An isoleucine on one helix of the target, a bacterial purine nucleoside phosphorylase, lies beneath a cluster of hydrophobic side chains from an 81-residue minibinder. All structures and binding effects described here come from computation, not measurement.

Target: MKKHYTVYTANKKNKLKPIYKNLKLNNMPIIKMNQTHSNIIHTITEKPNQALITITNTDGLITSLKNIGLAIKFADCMPIIIQAHHHLCVLHSGRKGTQKKILTKAIKQLKKLTKKDQDYHIWLGPHISNTHYEIDPIKKTTFNMLAETIAQLKSEINLAKNKLIIHSECTHTSNNFYSYRGDNHTKKRNYIICYQH

Starting binder: MSEELRKAAEKAKELVKKNAPEIKIESVEASRVKDTILVFLYTKYGIILFFFSDSGDLLDVVVVYSTGGDFKKLKLLKLKL

The two are predicted to dock like this:
Amino acid sequence: MKKHYTVYTANKKNKLKPIYKNLKLNNMPIIKMNQTHSNIIHTITEKPNQALITITNTDGLITSLKNIGLAIKFADCMPIIIQAHHHLCVLHSGRKGTQKKILTKAIKQLKKLTKKDQDYHIWLGPHISNTHYEIDPIKKTTFNMLAETIAQLKSEINLAKNKLIIHSECTHTSNNFYSYRGDNHTKKRNYIICYQH
Amino acid sequence: MSEELRKAAEKAKELVKKNAPEIKIESVEASRVKDTILVFLYTKYGIILFFFSDSGDLLDVVVVYSTGGDFKKLKLLKLKL
Repeated sequence: MKKHYTVYTANKKNKLKPIYKNLKLNNMPIIKMNQTHSNIIHTITEKPNQALITITNTDGLITSLKNIGLAIKFADCMPIIIQAHHHLCVLHSGRKGTQKKILTKAIKQLKKLTKKDQDYHIWLGPHISNTHYEIDPIKKTTFNMLAETIAQLKSEINLAKNKLIIHSECTHTSNNFYSYRGDNHTKKRNYIICYQH
Repeated sequence: MSEELRKAAEKAKELVKKNAPEIKIESVEASRVKDTILVFLYTKYGIILFFFSDSGDLLDVVVVYSTGGDFKKLKLLKLKL
């Protein structure tokens, strides 16, 4: 199963401006999200006229269009990319988005759009690991975002009939990524920008 | 890690040792989601993902590609469980 999309990563080691410059030189508009930790997914049906736009109140984007950059910002929350045949989907999934099942919602929508449930290419990006994602400091409980995400995928598709890739770096412990929890509540963000061709 | 998670992790490691002893397990993670126990076995080739019931019965095994891993080698090992 071959992917037909390109991914750029901006983080502590790779700057965002050169990525924007490269995409602008290739006349590729970029669509950003005003991420609110929701399960809201917006479908892009027309090429934007502006080089850079932001869709308000969304944590997911889906398009069948080629050569449109879809951007996710993150610092501990999981960026997710799904290519379901001719549809490209990007999701921002933190604890709230995972609990609100944004991924389940996206997969159900992609099944309806494609009428297929296999041969998807799914990438689960770097995020905060279970051991560094304490959600109750009194009870010392943590949230395992990866395990919950995998369980949601398994309930919706056959994992053996789809290509699943996991970026196993933890944003908290990696020197490559900004971490909200690990970097003193930084306002800096990592970015994933992808487009299908 | 709870006793049930620890037992599931040990069972997953034993199954890999028995069926694919050439694979070195670099780290292990176990977690419960509802009534299913997930065990992640991290290797230099990829991730071997085990699903167990609450009672410890093996439900499924899936090989998952990791960034930078050699998925062909892991898939060719054909874990028979």

That isoleucine is I150. Residues numbered above 100 belong to the target, and all others to the binder. The binder's sheet covers the helix from L146 to K154, while its fourth strand pairs with the target strand running from K163 to H167. Each candidate edits the working design, the best so far, and is compared with it.

## Candidate 1: Sheet and loop

The edits are I37V, L49I and T67V. I37 makes no lasting target contact, L49 rests on I150, and loop residue T67 grazes I165, I166 and H167.

Predicted affinity rises, and this becomes the working design. I49 still meets I150, while neither new valine holds a contact. D60 settles against K154, and S31 loses its hydrogen bond to N144. Isoleucine and valine suit strands, which may help, but the contacts do not explain the gain.

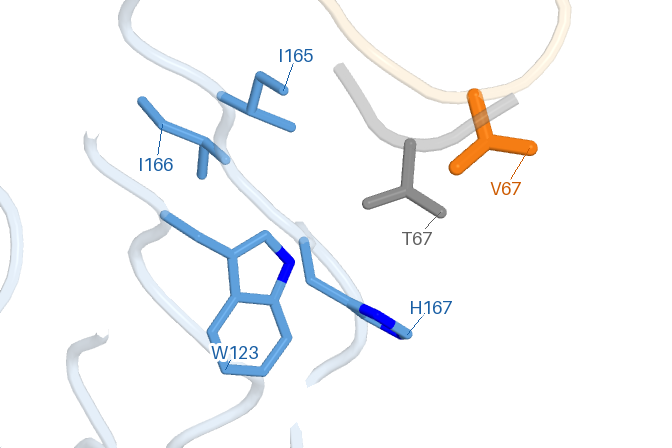
T67V near target W123, I165, I166 and H167, with the old side chain gray, the new one orange and target residues blue. Here and below, any dashes link polar atoms that lie close in one sampled model; some don't hold up in repeat predictions, and the text doesn't count them.

## Candidate 2: Third and fourth strands

This candidate combines I47Y, I49V and Y65I. I47 touches I166, I49 touches I150, and Y65 lies against I165 while forming backbone hydrogen bonds with L164 and I166.

It underperforms badly in silico. Y47 reaches I166 and S168, but V49 falls short of I150, and I65 keeps only the backbone bond to I166. Weaker strand pairing and looser packing may both contribute.

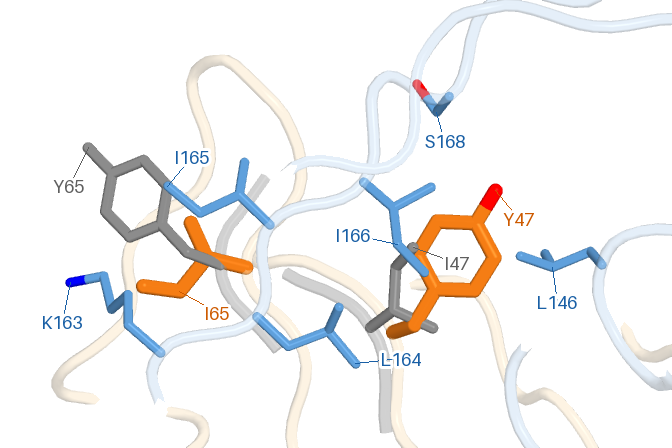
Y65I and I47Y beside target L164, I165, I166 and S168.

## Candidate 3: Position 65

Y65W alone enlarges the aromatic side chain that rests on I165.

The edit is predicted to be neutral and is not kept. W65 preserves the backbone pairing and touches K163 as well as I165, so extra ring surface apparently adds little here.

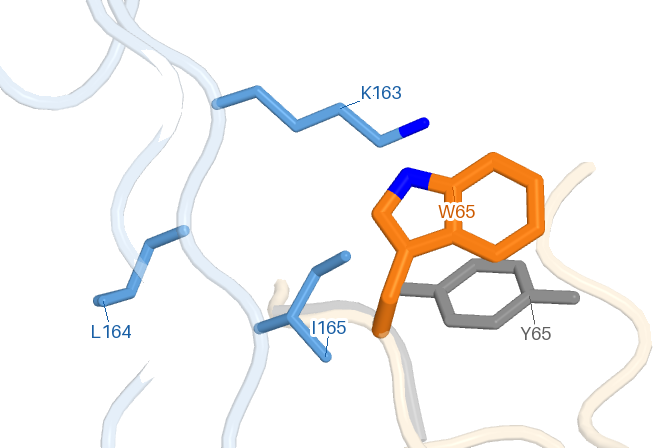
Y65W beside target K163, L164 and I165.

## Candidate 4: Over the helix

Here L38Q and F51L accompany K78G. L38 covers A147 and I150, F51 covers I150 and K154, and K78, on the binder's second helix, brushes A160.

The candidate comes out far behind in the prediction, with no reliable placement on the target, so its contacts cannot be read. A polar glutamine and a smaller leucine plausibly weaken the hydrophobic cover over I150.

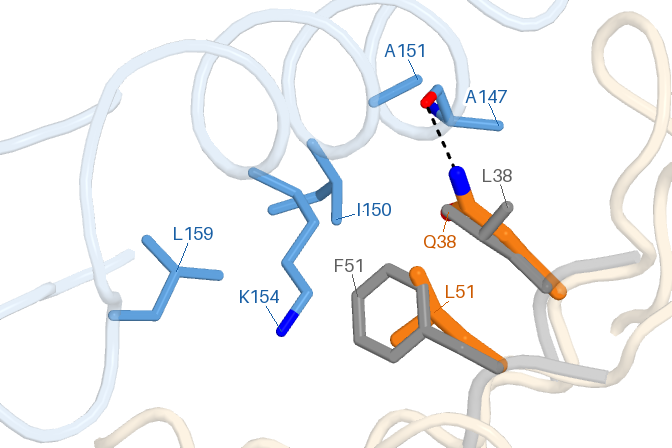
L38Q and F51L with target A147, I150, A151 and K154.

## Candidate 5: Aromatics and an acid

The set is F40M, D60Q, Y65M and K78F. F40 spans L146, A147 and I150, and D60 forms a salt bridge with K154. Y65 pairs with the target strand, and K78 skims A160.

Predicted affinity falls sharply. M40 misses I150, Q60 offers K154 only a hydrogen bond, M65 loses the backbone bond to L164, and F78 finds no partner. F51 gains L159, but the combined losses seem to outweigh it.

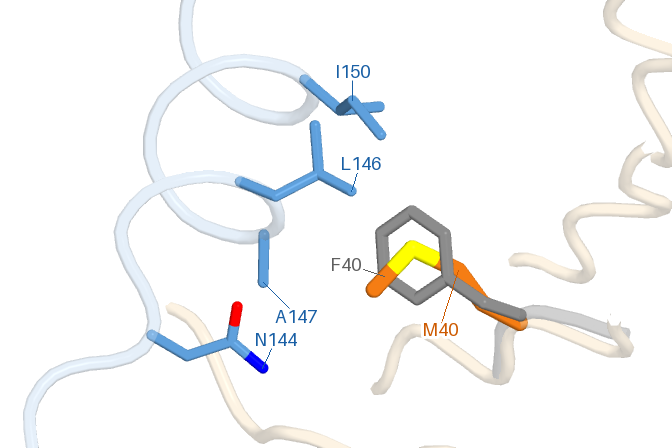
F40M near target L146, A147 and I150.

## Candidate 6: Conservative swaps

F40I, Y42F, I49V and K78R arrive together. F40 and I49 both meet I150, while Y42 lightly touches L146 and S168, and K78 grazes A160.

The combination is predicted to be tolerated, without gain, and the working design stays. I40 loses I150, V49 keeps it this time, F42 sits more firmly on L146 and S168, and R78 still grazes A160. L38 slips off I150 and I47 shifts from I166 to L146. Gains and losses may roughly cancel.

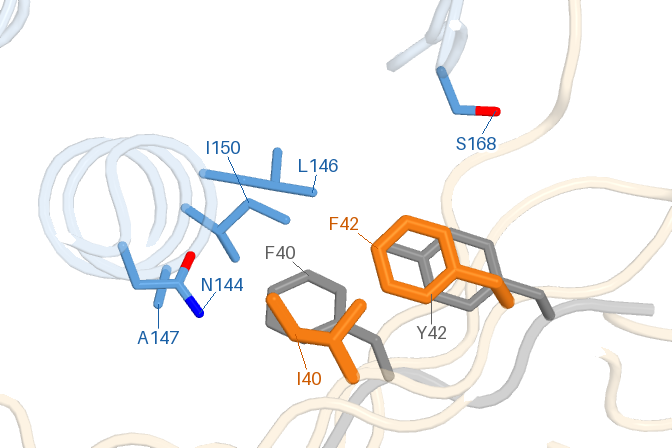
F40I and Y42F near target L146, A147, I150 and S168.

## Candidate 7: Both edges of the sheet

The edits are E29R, V64I and S66L. On the first strand, E29 hydrogen-bonds to N144. On the fourth, V64 lies against L164 and I166, and S66 brushes I166.

This candidate underperforms in silico. I64 adds I150 and I165, L66 makes only glancing contacts, and V67 gains a backbone bond to I166. R29, however, abandons N144 and merely skims N130. That lost hydrogen bond may cost more than the added contacts return.

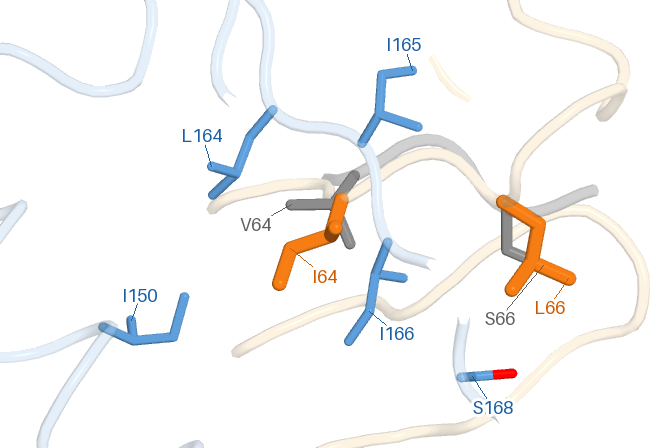
V64I and S66L near target I150, L164, I165, I166 and S168.

## Candidate 8: Position 65 again

Y65E puts an acid in place of the ring that rests on I165.

The edit is predicted to be beneficial and joins the working design. E65 retains the backbone pairing and the I165 contact, lies along K163 and forms a salt bridge with it. V67 adds a backbone bond to I166. Tryptophan also reached K163 without benefit, so complementary charge is the likely advantage.

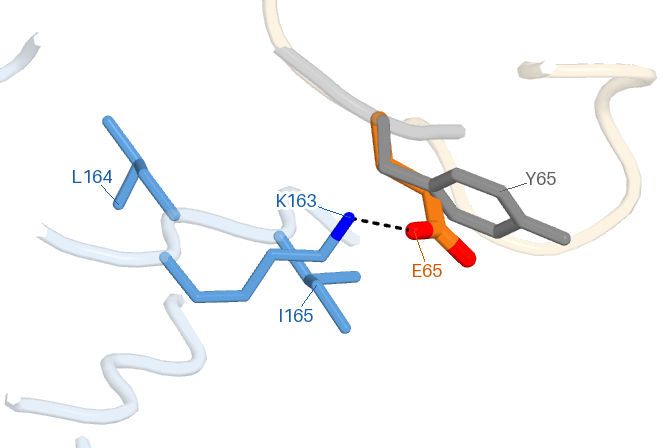
Y65E beside target K163, L164 and I165.

## Candidate 9: Around the lysines

This set comprises F51I, D60H, E65S and S66I. F51 covers I150 and K154, D60 and E65 form salt bridges with K154 and K163 respectively, and S66 grazes I166.

Together they are predicted to be strongly deleterious. I51 loses I150, H60 only touches K154, and I66 adds nothing. S65 hydrogen-bonds to K163 but loses the backbone bond to L164. Removing both salt bridges while uncovering I150 probably accounts for much of the drop.

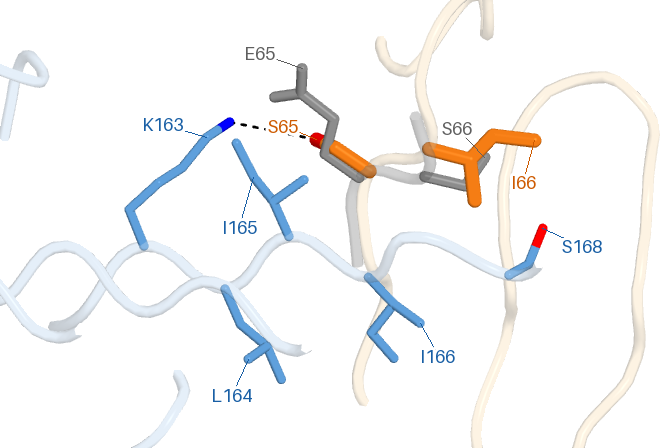
E65S and S66I beside target K163, L164, I165 and I166.

## Candidate 10: The C-terminal region

D70N, K72E, K78G and L79S alter the second helix and its flanking loops. Of the old residues, only K78 reaches the target, brushing A160.

The candidate comes out ahead in the prediction and becomes the working design. None of the new residues holds a target contact, so contacts offer no explanation. An effect on the binder's own fold or charge is possible.

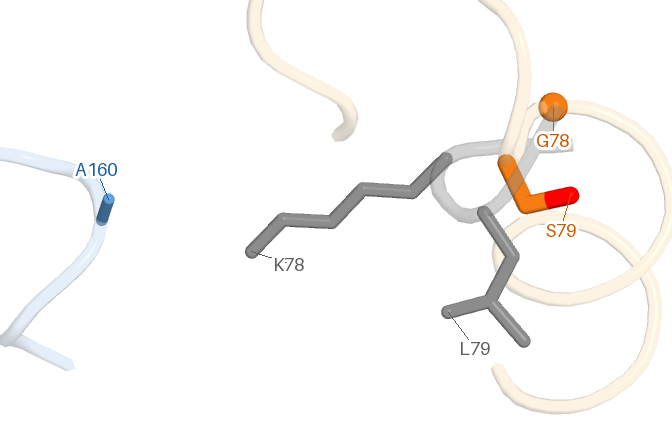
K78G and L79S with target A160.

## Candidate 11: End of the fourth strand

Next come V64L, S66F and V67S. V64 meets L164 and I166, and S66 skims I166. V67 bonds to I166 through its backbone and now rests on H167.

Predicted affinity falls steeply. L64 adds I150, F66 lies on I166 and S168, and S67 exchanges the H167 contact for a hydrogen bond to W123. E65 no longer lies along K163. The bulkier side chains may disturb the paired strands, though the new contacts hardly suggest so large a loss.

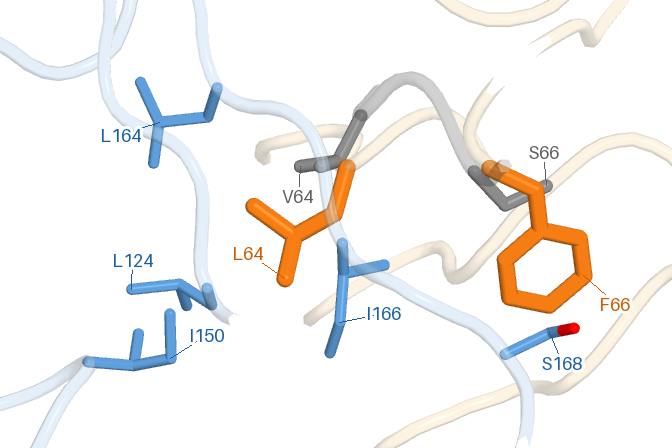
V64L and S66F near target I150, L164, I166 and S168.

## Candidate 12: Position 49

I49A alone shortens a third-strand side chain that touches I150.

The edit is predicted to be damaging. A49 cannot reach the target, and E65 loses its packing against K163. Alanine probably leaves a gap over I150 that isoleucine fills, and that valine filled only inconsistently.

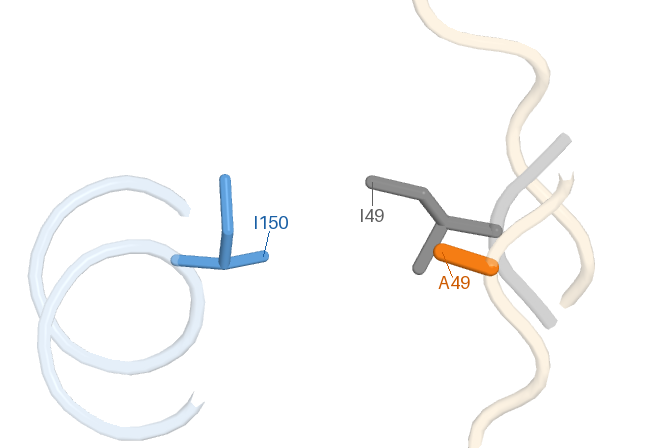
I49A opposite target I150.

## Candidate 13: Charges

The edits are E29R, L38E, E65R and S66D. E29 bonds to N144, L38 covers A147 and I150, E65 pairs with K163, and S66 brushes I166.

The result falls far behind in the prediction. R29 again leaves N144, E38 loses I150, and R65 puts positive charge beside K163 while losing the backbone bond to L164. D66 hydrogen-bonds to S168, apparently too little to offset repulsion and an acid on a hydrophobic patch.

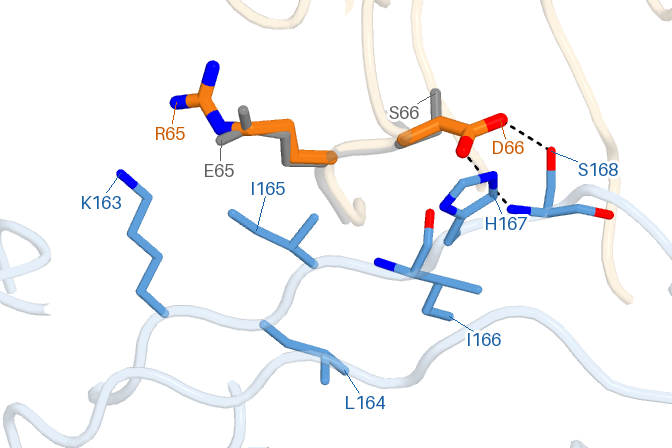
E65R and S66D beside target K163, I165, I166 and S168.

## Candidate 14: Polar replacements

E29S, F51Q and F71Q are combined. E29 bonds to N144, F51 covers I150 and K154, and F71, on the second helix, now leans on K163.

This candidate underperforms severely in silico. S29 only grazes N130 and N144, Q51 only grazes K154, and Q71 hydrogen-bonds to K163. D60 and E65 lose packing against their lysines. The aromatic rings may have supported the lysines' hydrocarbon stems in a way glutamine cannot.

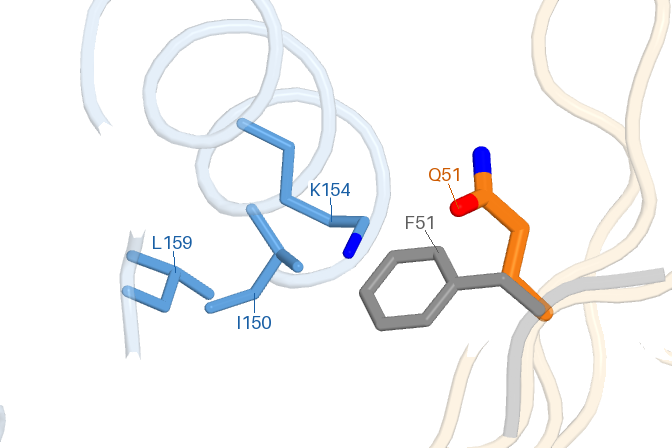
F51Q near target I150, K154 and L159.

## Candidate 15: Side-chain size

This candidate carries K34S, L38F, Y42M and F71A. Loop residue K34 sits near the like-charged K101, L38 covers A147 and I150, Y42 skims L146 and S168, and F71 leans on K163.

The set is predicted to be highly damaging. S34 and M42 hold no contacts, F38 shifts from A147 to A151 while keeping I150, and A71 scarcely reaches K163, which K75 now approaches. Relief near K101 seems outweighed by altered helix packing and poorer surroundings for K163.

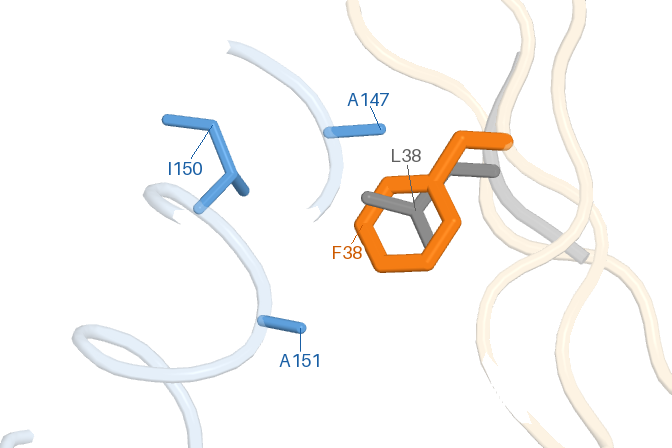
L38F over target A147, I150 and A151.

## Candidate 16: Across the interface

The edits are V33I, I49F, V62N and F71R. V33 touches A147, E148 and A151, I49 meets I150, V62 meets L159, and F71 leans on K163.

Predicted affinity drops markedly. I33 and N62 keep their partners and F49 adds I166, but R71 brings like charge to K163, and both acids lose packing against their lysines. Repulsion, crowding and a polar group against L159 are all plausible causes.

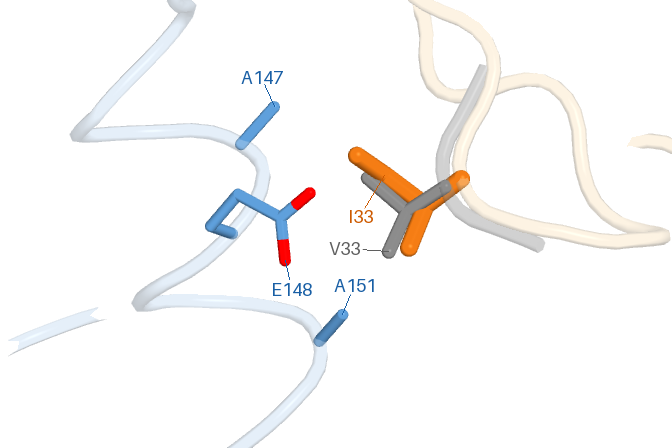
V33I over target A147, E148 and A151.

## What this target wants

The best design is candidate 10, which carries I37V, L49I, Y65E, T67V, D70N, K72E, K78G and L79S. Its interface is modelled confidently, and it comes out far ahead of the start in the prediction.

Final binder: MSEELRKAAEKAKELVKKNAPEIKIESVEASRVKDTVLVFLYTKYGIIIFFFSDSGDLLDVVVVESVGGNFEKLKLLGSKL

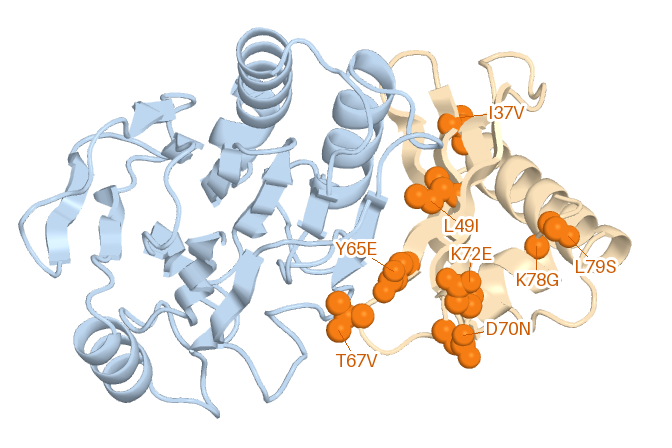
The final complex, with the target pale blue, the binder pale orange and side chains that differ from the start as orange spheres.

The predictions favor hydrophobic cover over I150 and its helix, supplied by V33, L38, F40, I49 and F51. They also favor a fourth strand whose backbone pairs with L164 and I166, with I47, V62 and V64 providing nonpolar contacts nearby. Around that core they favor acids facing lysines, D60 at K154 and E65 at K163, with F71 alongside K163 and E29 bonding to N144.

Single edits support glutamate at 65 and a side chain larger than alanine at 49; the other preferences are inferred from grouped edits. The predictions argue against polar residues over I150, positive charge beside K163, and added bulk at 64 and 66, even when it creates new contacts.